Student: One glycine in a loop of this target offers bare backbone between a leucine and a phenylalanine, and a nanobody sits against it. The target is a YCII-related domain-containing protein from a Nitrososphaeria archaeon: MGMEQHYYVVILEPVGDQSEAAKHRAEHLAYLEEQKRRGKLLLGGRFTDGSGGMYILLVSDRTEAEEIANKDPYCRLGFRAPKIKEWERTF

The starting nanobody, numbered sequentially along its chain, is: DVQLVESGGGLVQPGGSLRLSCAASGRTDSIAIMGWFRQAPGKEREFVVAINRYGYAADAVSLEGRFTISRDNAKNTVYLQINSLRPEDTAVYYCASGGLMTDESGRPSLRADYWGQGTLVTVSS

A model of the two together, with the target as the first chain:
């Protein structure tokens, strides 16, 4: 019996002006690419209205989703506050 | 390996002001976010405000802007200015450090890795 995994939507809510965050974009993207390589991140992107971004995780539980989100350079440095919701994939 | 020490609590009359301080020591080079929680008697601990290294803050909407956080990076210290104090602000105020989060209601919060011991603020007539 394999480990059951669940989908989590992580929305990265901006905290204050994002001009300083932009200097850390490469580190943020590298972190997300590593999570994708490890099979933990499925999709990621920005909202077109500039209000932040989101990604979808496939992980064992909410605790793992929170750990991944908190280690994101954008969240660790306080530029974004992650909003995490468990999601059931229909399509 | 990080210690947080609060100070500045005390007894104050309604309408007054108080300034709390939280000094961090130890491995402070890794502290990007510092903030405050409070716990009123008989209530759950609640998030008040946090500030990142660049001076941007995330605060609880219910506090109506009466709470102002500031940070002195050279001293590894954050300050909480509490104005127009009300009896319902009576609580133990805790300094915390960790990562920003949103709670299940979509409001800002902090996933604290480190906690101070707390400082009591009492607002009484």
């Amino acid at each position: 019996m394999g480990m059951e995994q669940h989908y989590y939507v992580v929305i990265l809510e901006p905290v204050g002006d994002q001009s300083e965050a932009a200097k850390h974009r490469a580190e943020h993207l590298a972190y997300l690419e590593e999570q994708k390589r490890r099979g933990k991140l499925l999709l990621g992107g920005r909202f077109t209205d500039g209000s932040g971004g989101m990604y979808i995780l496939l992980v064992s539980d909410r605790t793992e989703a929170e750990e991944i989100a908190n280690k994101d350079p954008y969240c660790r440095l306080g530029f974004r506050a992650p909003k995490i919701k468990e999601w059931e994939r229909t399509f | 390996d990080v210690q947080l020490v609060e100070s500045g609590g005390g007894l104050v009359q309604p309408g007054g002001s108080l300034r709390l301080s939280c000094a961090a020591s130890g491995r402070t080079d890794s502290i990007a976010i510092m903030g405050w929680f409070r716990q009123a008697p008989g209530k759950e601990r609640e998030f008040v405000v946090a500030i990142n290294r660049y001076g941007y803050a995330a605060d609880a909407v219910s506090l109506e802007g009466r709470f102002t956080i500031s940070r002195d990076n050279a001293k590894n210290t954050v300050y909480l200015q509490i104005n127009s104090l009300r009896p319902e602000d009576t609580a133990v105020y805790y300094c915390a450090s960790g990562g920003l989060m949103t709670d299940e209601s979509g409001r800002p919060s902090l996933r604290a890795d480190y906690w101070g011991q707390g400082t009591l603020v009492t607002v009484s007539s």

How do they meet?

Tutor: That glycine is the target's G78, between L77 and F79. The binder's CDR1 meets the helix ending at L77, CDR2 covers G78, F79 and the V15 loop, and CDR3 reaches the strand from A81 to K83. Every structure and binding effect here comes from calculation rather than experiment.

Student: What happens with binder edits Y to S at position 56 and L to S at position 100?

Tutor: Computed binding goes down sharply, with no reliable pose. The binder's Y56 covers the target's V15 to D17, and L100 touches V15, G78 and A81. Two small serines probably leave that surface uncovered.

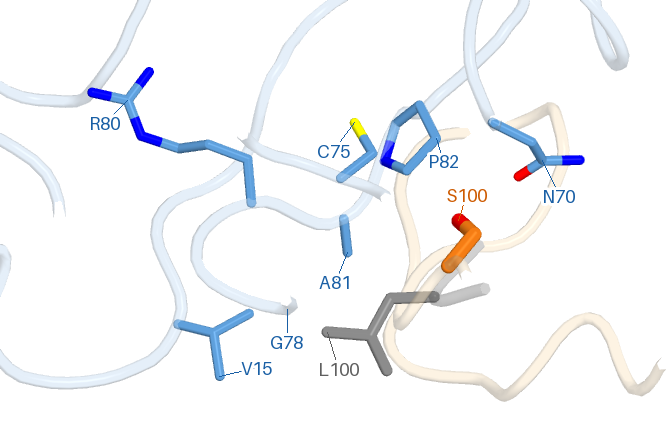
L to S at position 100, overlaid on the earlier pose near V15, G78 and A81, with the old side chain gray, the new orange and target residues blue. Throughout, dashed lines are the polar contacts of just the one model drawn; a bond that most other predictions lack is treated as absent in the text.

Student: And N to G at position 52 with Y to I at position 54?

Tutor: This variant is predicted to bind far more weakly, and its placement is uncertain. The binder's N52 hydrogen-bonds to the target's G78 backbone, while Y54 rests against E20 and F79. Losing either the amide or the ring could matter.

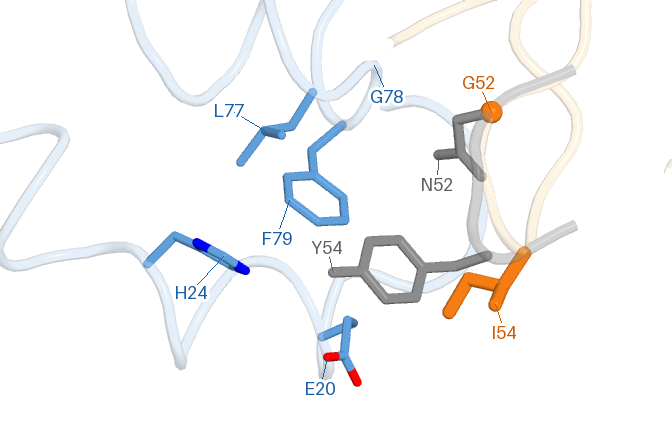
N to G at position 52 and Y to I at position 54, overlaid on the earlier pose near E20, G78 and F79.

Student: What about A to Y at position 32, I to V at position 33 and Y to F at position 54?

Tutor: Computed binding barely moves, so the starting design stays. Y32 reaches the target's R76 as well as L77, but the shorter V33 only grazes R76 to G78. F54 keeps the tyrosine's contacts. Gains and losses may cancel.

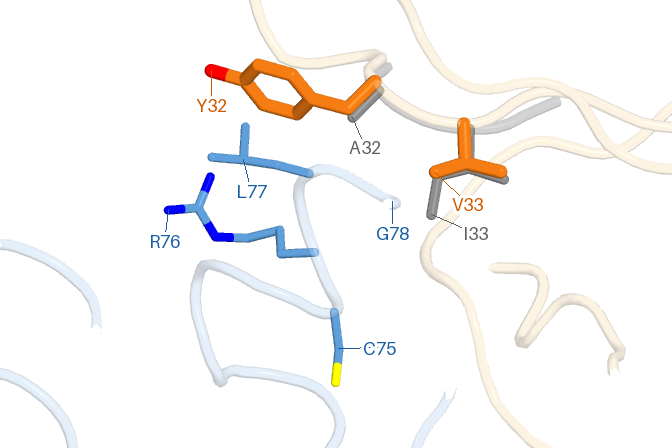
A to Y at position 32 and I to V at position 33, beside R76, L77 and G78.

Student: Suppose we take Y to W at position 56 and L to M at position 100?

Tutor: Computed binding goes down. Both original residues touch the target's V15, and the replacements may fit around it less well, though no dependable pose shows how.

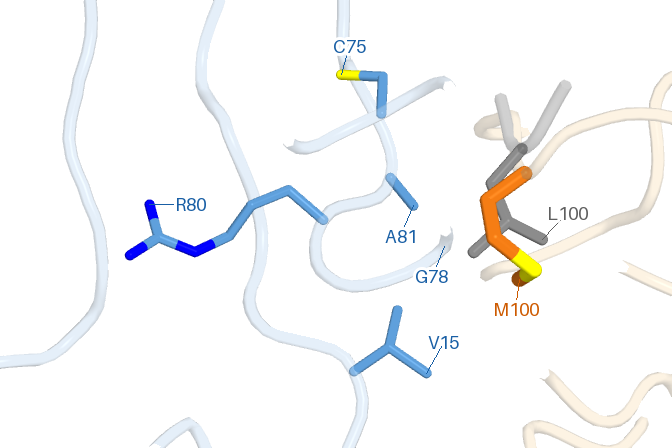
L to M at position 100, near V15, G78 and A81.

Student: In CDR3, how about M to Y at position 101, T to W at position 102 and R to L at position 111?

Tutor: The prediction is much weaker binding, without a settled pose. The binder's T102 hydrogen-bonds to the target's P82 backbone, and tryptophan may be too bulky there. R111, which touches the target's N70, also loses its charge.

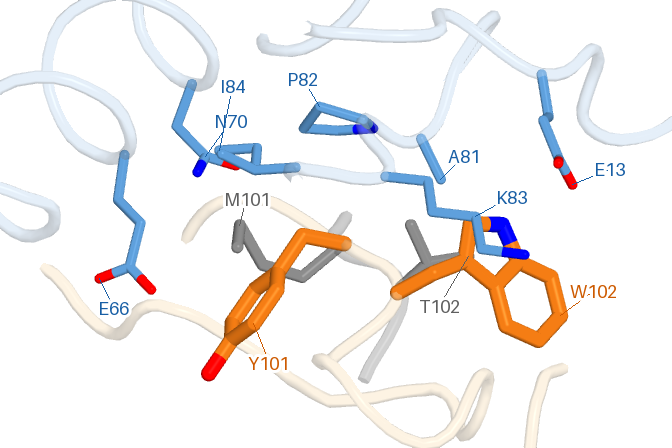
M to Y at position 101 and T to W at position 102, near A81, P82 and K83.

Student: And A to Y at position 32 with M to W at position 101?

Tutor: Computed binding goes up greatly, making this the best design so far. Y32 adds contact with the target's R76, and the binder's T102 gains a hydrogen bond to A81's backbone. W101 only brushes A81 and P82, so it may help by shaping CDR3, but neither edit is isolated.

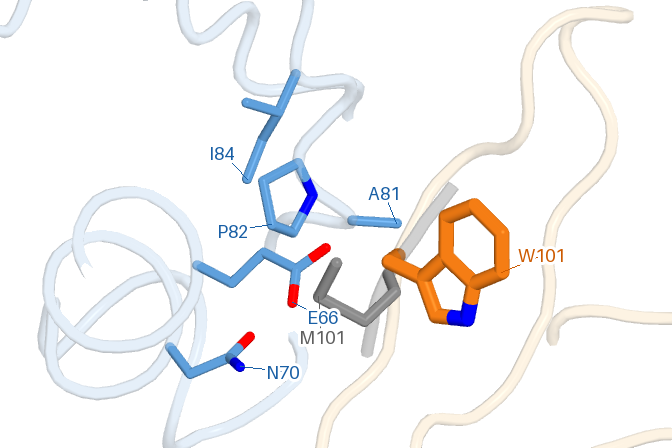
M to W at position 101, near N70, A81 and P82.

Student: From there, what do Y to I at position 56, D to P at position 103 and R to P at position 111 do?

Tutor: They send computed binding steeply down, leaving no trustworthy pose. The ring against the target's V15 loop goes, as does the arginine against N70. Prolines also restrict the backbone and could distort CDR3.

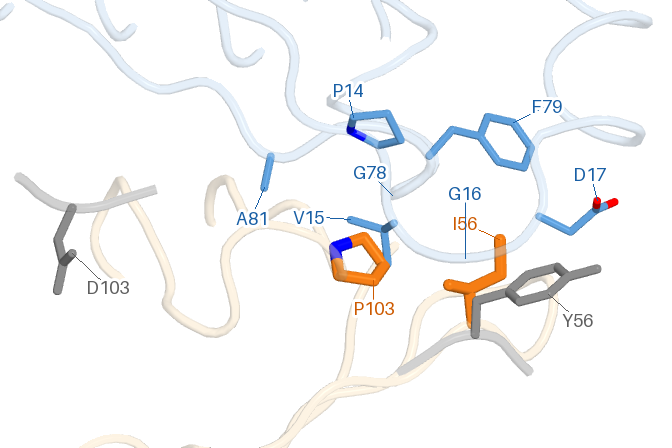
Y to I at position 56 and D to P at position 103, overlaid on the earlier pose, with V15, G16 and D17 drawn.

Student: What about Y to K at position 32 and T to L at position 102?

Tutor: The variant is predicted to bind far more weakly and cannot be placed reliably. Lysine would bring positive charge near the target's R76. Leucine lacks threonine's branch next to the backbone, which may suit pairing with the target's strand at P82.

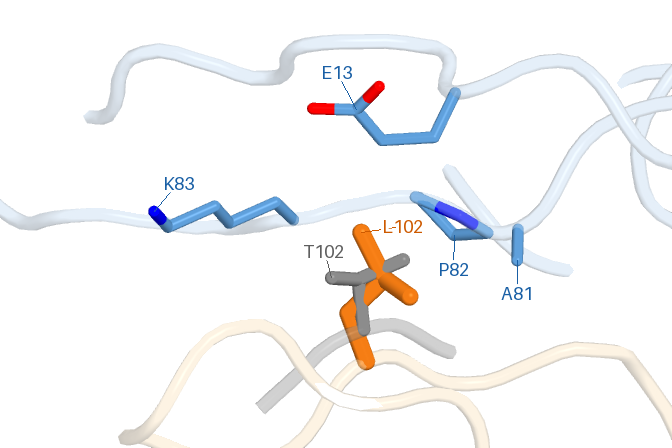
T to L at position 102, overlaid on the earlier pose near E13, P82 and K83.

Student: In CDR2, what of Y to F at position 54 with Y to H at position 56?

Tutor: This one is predicted to bind more tightly and becomes the best design so far. F54 still meets the target's E20 and F79, so the hydroxyl seems dispensable. H56 keeps V15 and G16 and trades D17 for F79, perhaps a snugger fit for a smaller ring.

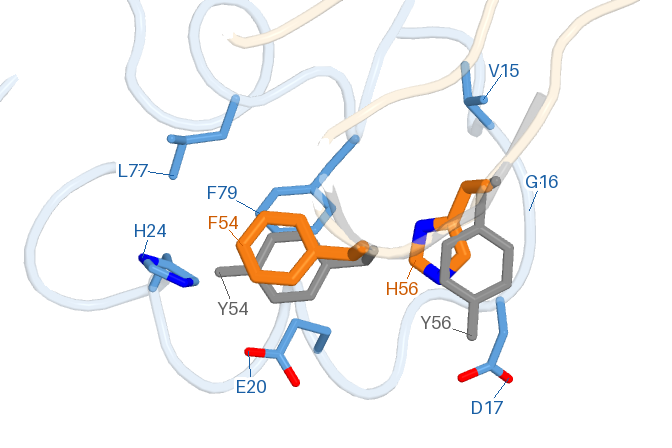
Y to F at position 54 and Y to H at position 56, near V15, E20 and F79.

Student: Then H to N at position 56, T to V at position 102 and D to T at position 103?

Tutor: Computed binding goes up, and all three edits carry forward. N56 hydrogen-bonds to the target's V15 and D17 backbone, which suits a small amide. V102, shaped like threonine, keeps the backbone bond to P82 and lies against E13, A81 and K83. T103 makes no lasting contact, while the binder's N52 gains a bond to L77's backbone. The credit cannot be divided.

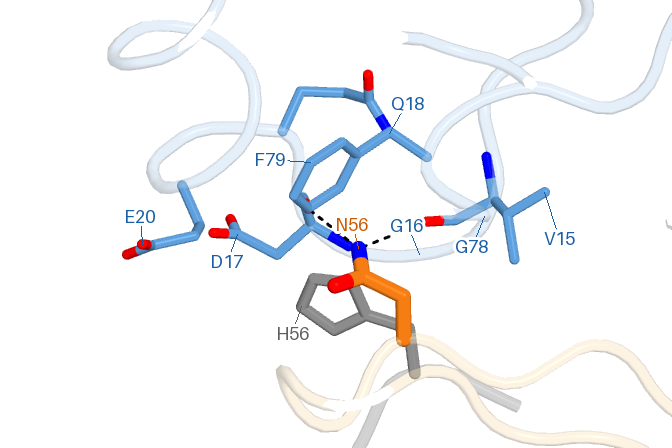
H to N at position 56, beside V15, D17 and F79.

Student: How do N to F at position 56 and V to I at position 102 compare?

Tutor: Computed binding goes down against the best design so far. I102 keeps valine's contacts, but F56 cannot make the amide's hydrogen bonds, and N52 loses its bond to the target's L77. Extra packing elsewhere apparently fails to compensate.

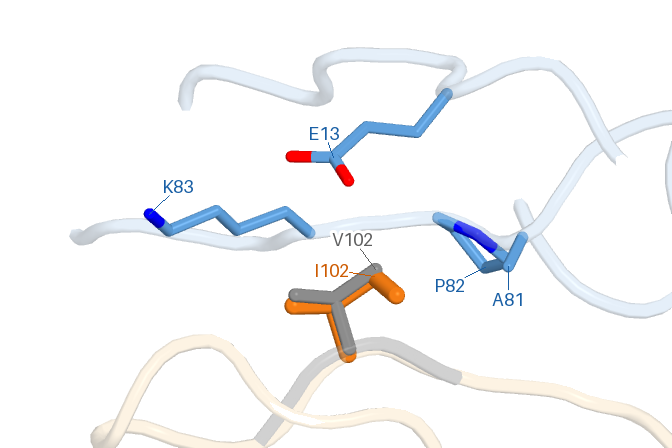
V to I at position 102, beside E13, A81, P82 and K83.

Student: And Y to F at position 32 with L to W at position 100?

Tutor: Predicted binding is about unchanged, so neither edit is kept. F32 still rests on the target's L77. W100 reaches R80 and hydrogen-bonds to G78's backbone, but the binder's V102 loses its bond to P82, which looks like an even trade.

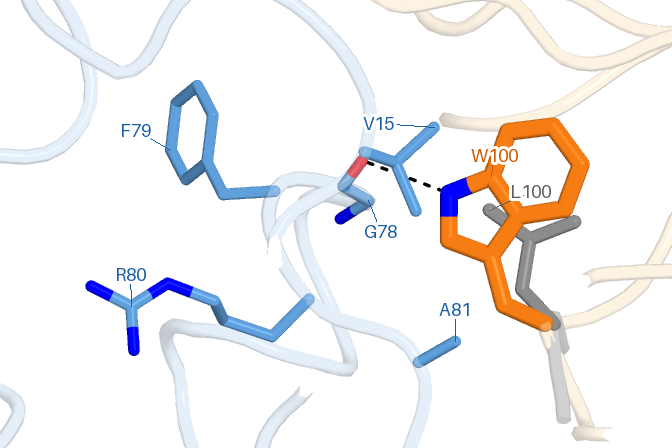
L to W at position 100, near V15, G78, R80 and A81.

Student: What about I to F at position 33, F to Y at position 54 and L to F at position 100?

Tutor: Computed binding goes down heavily, with no credible pose. Earlier designs accommodate Y54, and position 100 can hold a large ring. That casts suspicion on F33, which may crowd the target's L77 and G78, without clearing F100.

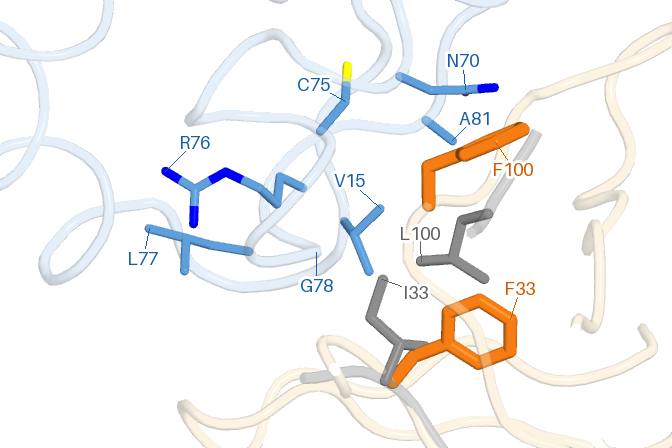
I to F at position 33 and L to F at position 100, overlaid on the earlier pose near V15, L77 and G78.

Student: And Y to A at position 32 with N to L at position 52?

Tutor: Much weaker binding is predicted, and the pose is unresolved. Alanine offers the target's L77 less surface, though the starting design docks with it. Leucine cannot replace N52's hydrogen bonds to L77 and G78, plausibly the greater loss.

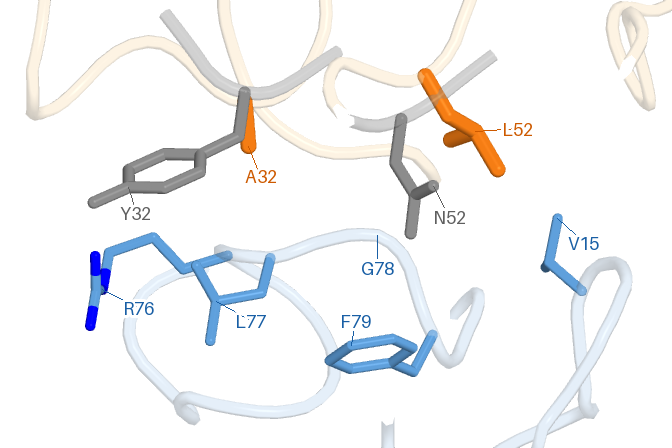
Y to A at position 32 and N to L at position 52, near L77, G78 and F79.

Student: What happens with N to A at position 52 and R to T at position 111?

Tutor: It is predicted to bind more weakly. A52 still touches the target's G78 but makes neither hydrogen bond, and T111 gives up the salt bridge that R111 now forms with the target's E66. Either loss could be responsible.

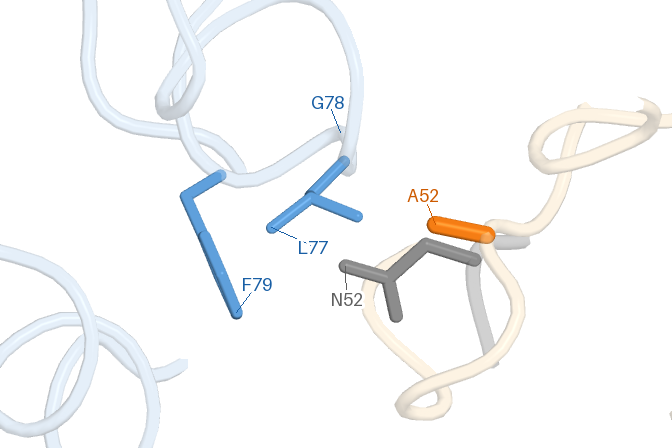
N to A at position 52, beside L77, G78 and F79.

Student: And Y to D at position 32, F to H at position 54 and V to H at position 102?

Tutor: Computed binding goes down a long way, with no convincing pose. All three put more polar groups where the binder packs against the target, at L77, F79 and the P82 strand, and burying them is probably costly.

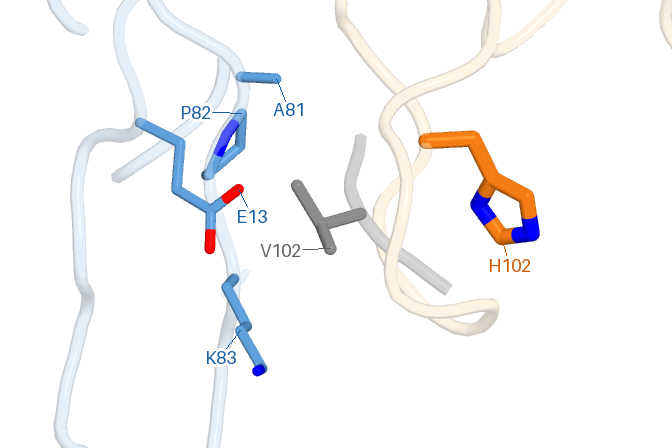
V to H at position 102, overlaid on the earlier pose near E13, P82 and K83.

Student: Which design comes out best overall?

Tutor: The one carrying Y32, F54, N56, W101, V102 and T103. It has a confidently modelled interface and is predicted to bind far more tightly than the start: DVQLVESGGGLVQPGGSLRLSCAASGRTDSIYIMGWFRQAPGKEREFVVAINRFGNAADAVSLEGRFTISRDNAKNTVYLQINSLRPEDTAVYYCASGGLWVTESGRPSLRADYWGQGTLVTVSS

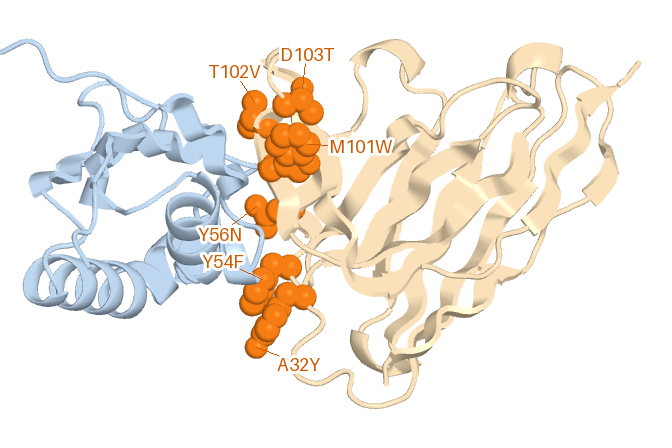
The whole final complex, with the target pale blue, the binder pale orange and side chains that differ from the start as orange spheres.

Student: So what does this target want from a binder?

Tutor: The predictions favor small amides at binder positions 52 and 56, bonding to the target's backbone at L77 and G78 and at V15 and D17. Around them, they favor an aromatic at 32 and isoleucine at 33 against L77, phenylalanine at 54 against F79, and leucine at 100 against V15 and A81. CDR3 does best with tryptophan at 101, compact valine at 102 pairing with P82, and arginine at 111 facing E66. Since edits come in groups, each preference is an inference. The predictions argue against removing those amides, charge at 32, bulk at 33 or 102, and prolines at 103 and 111.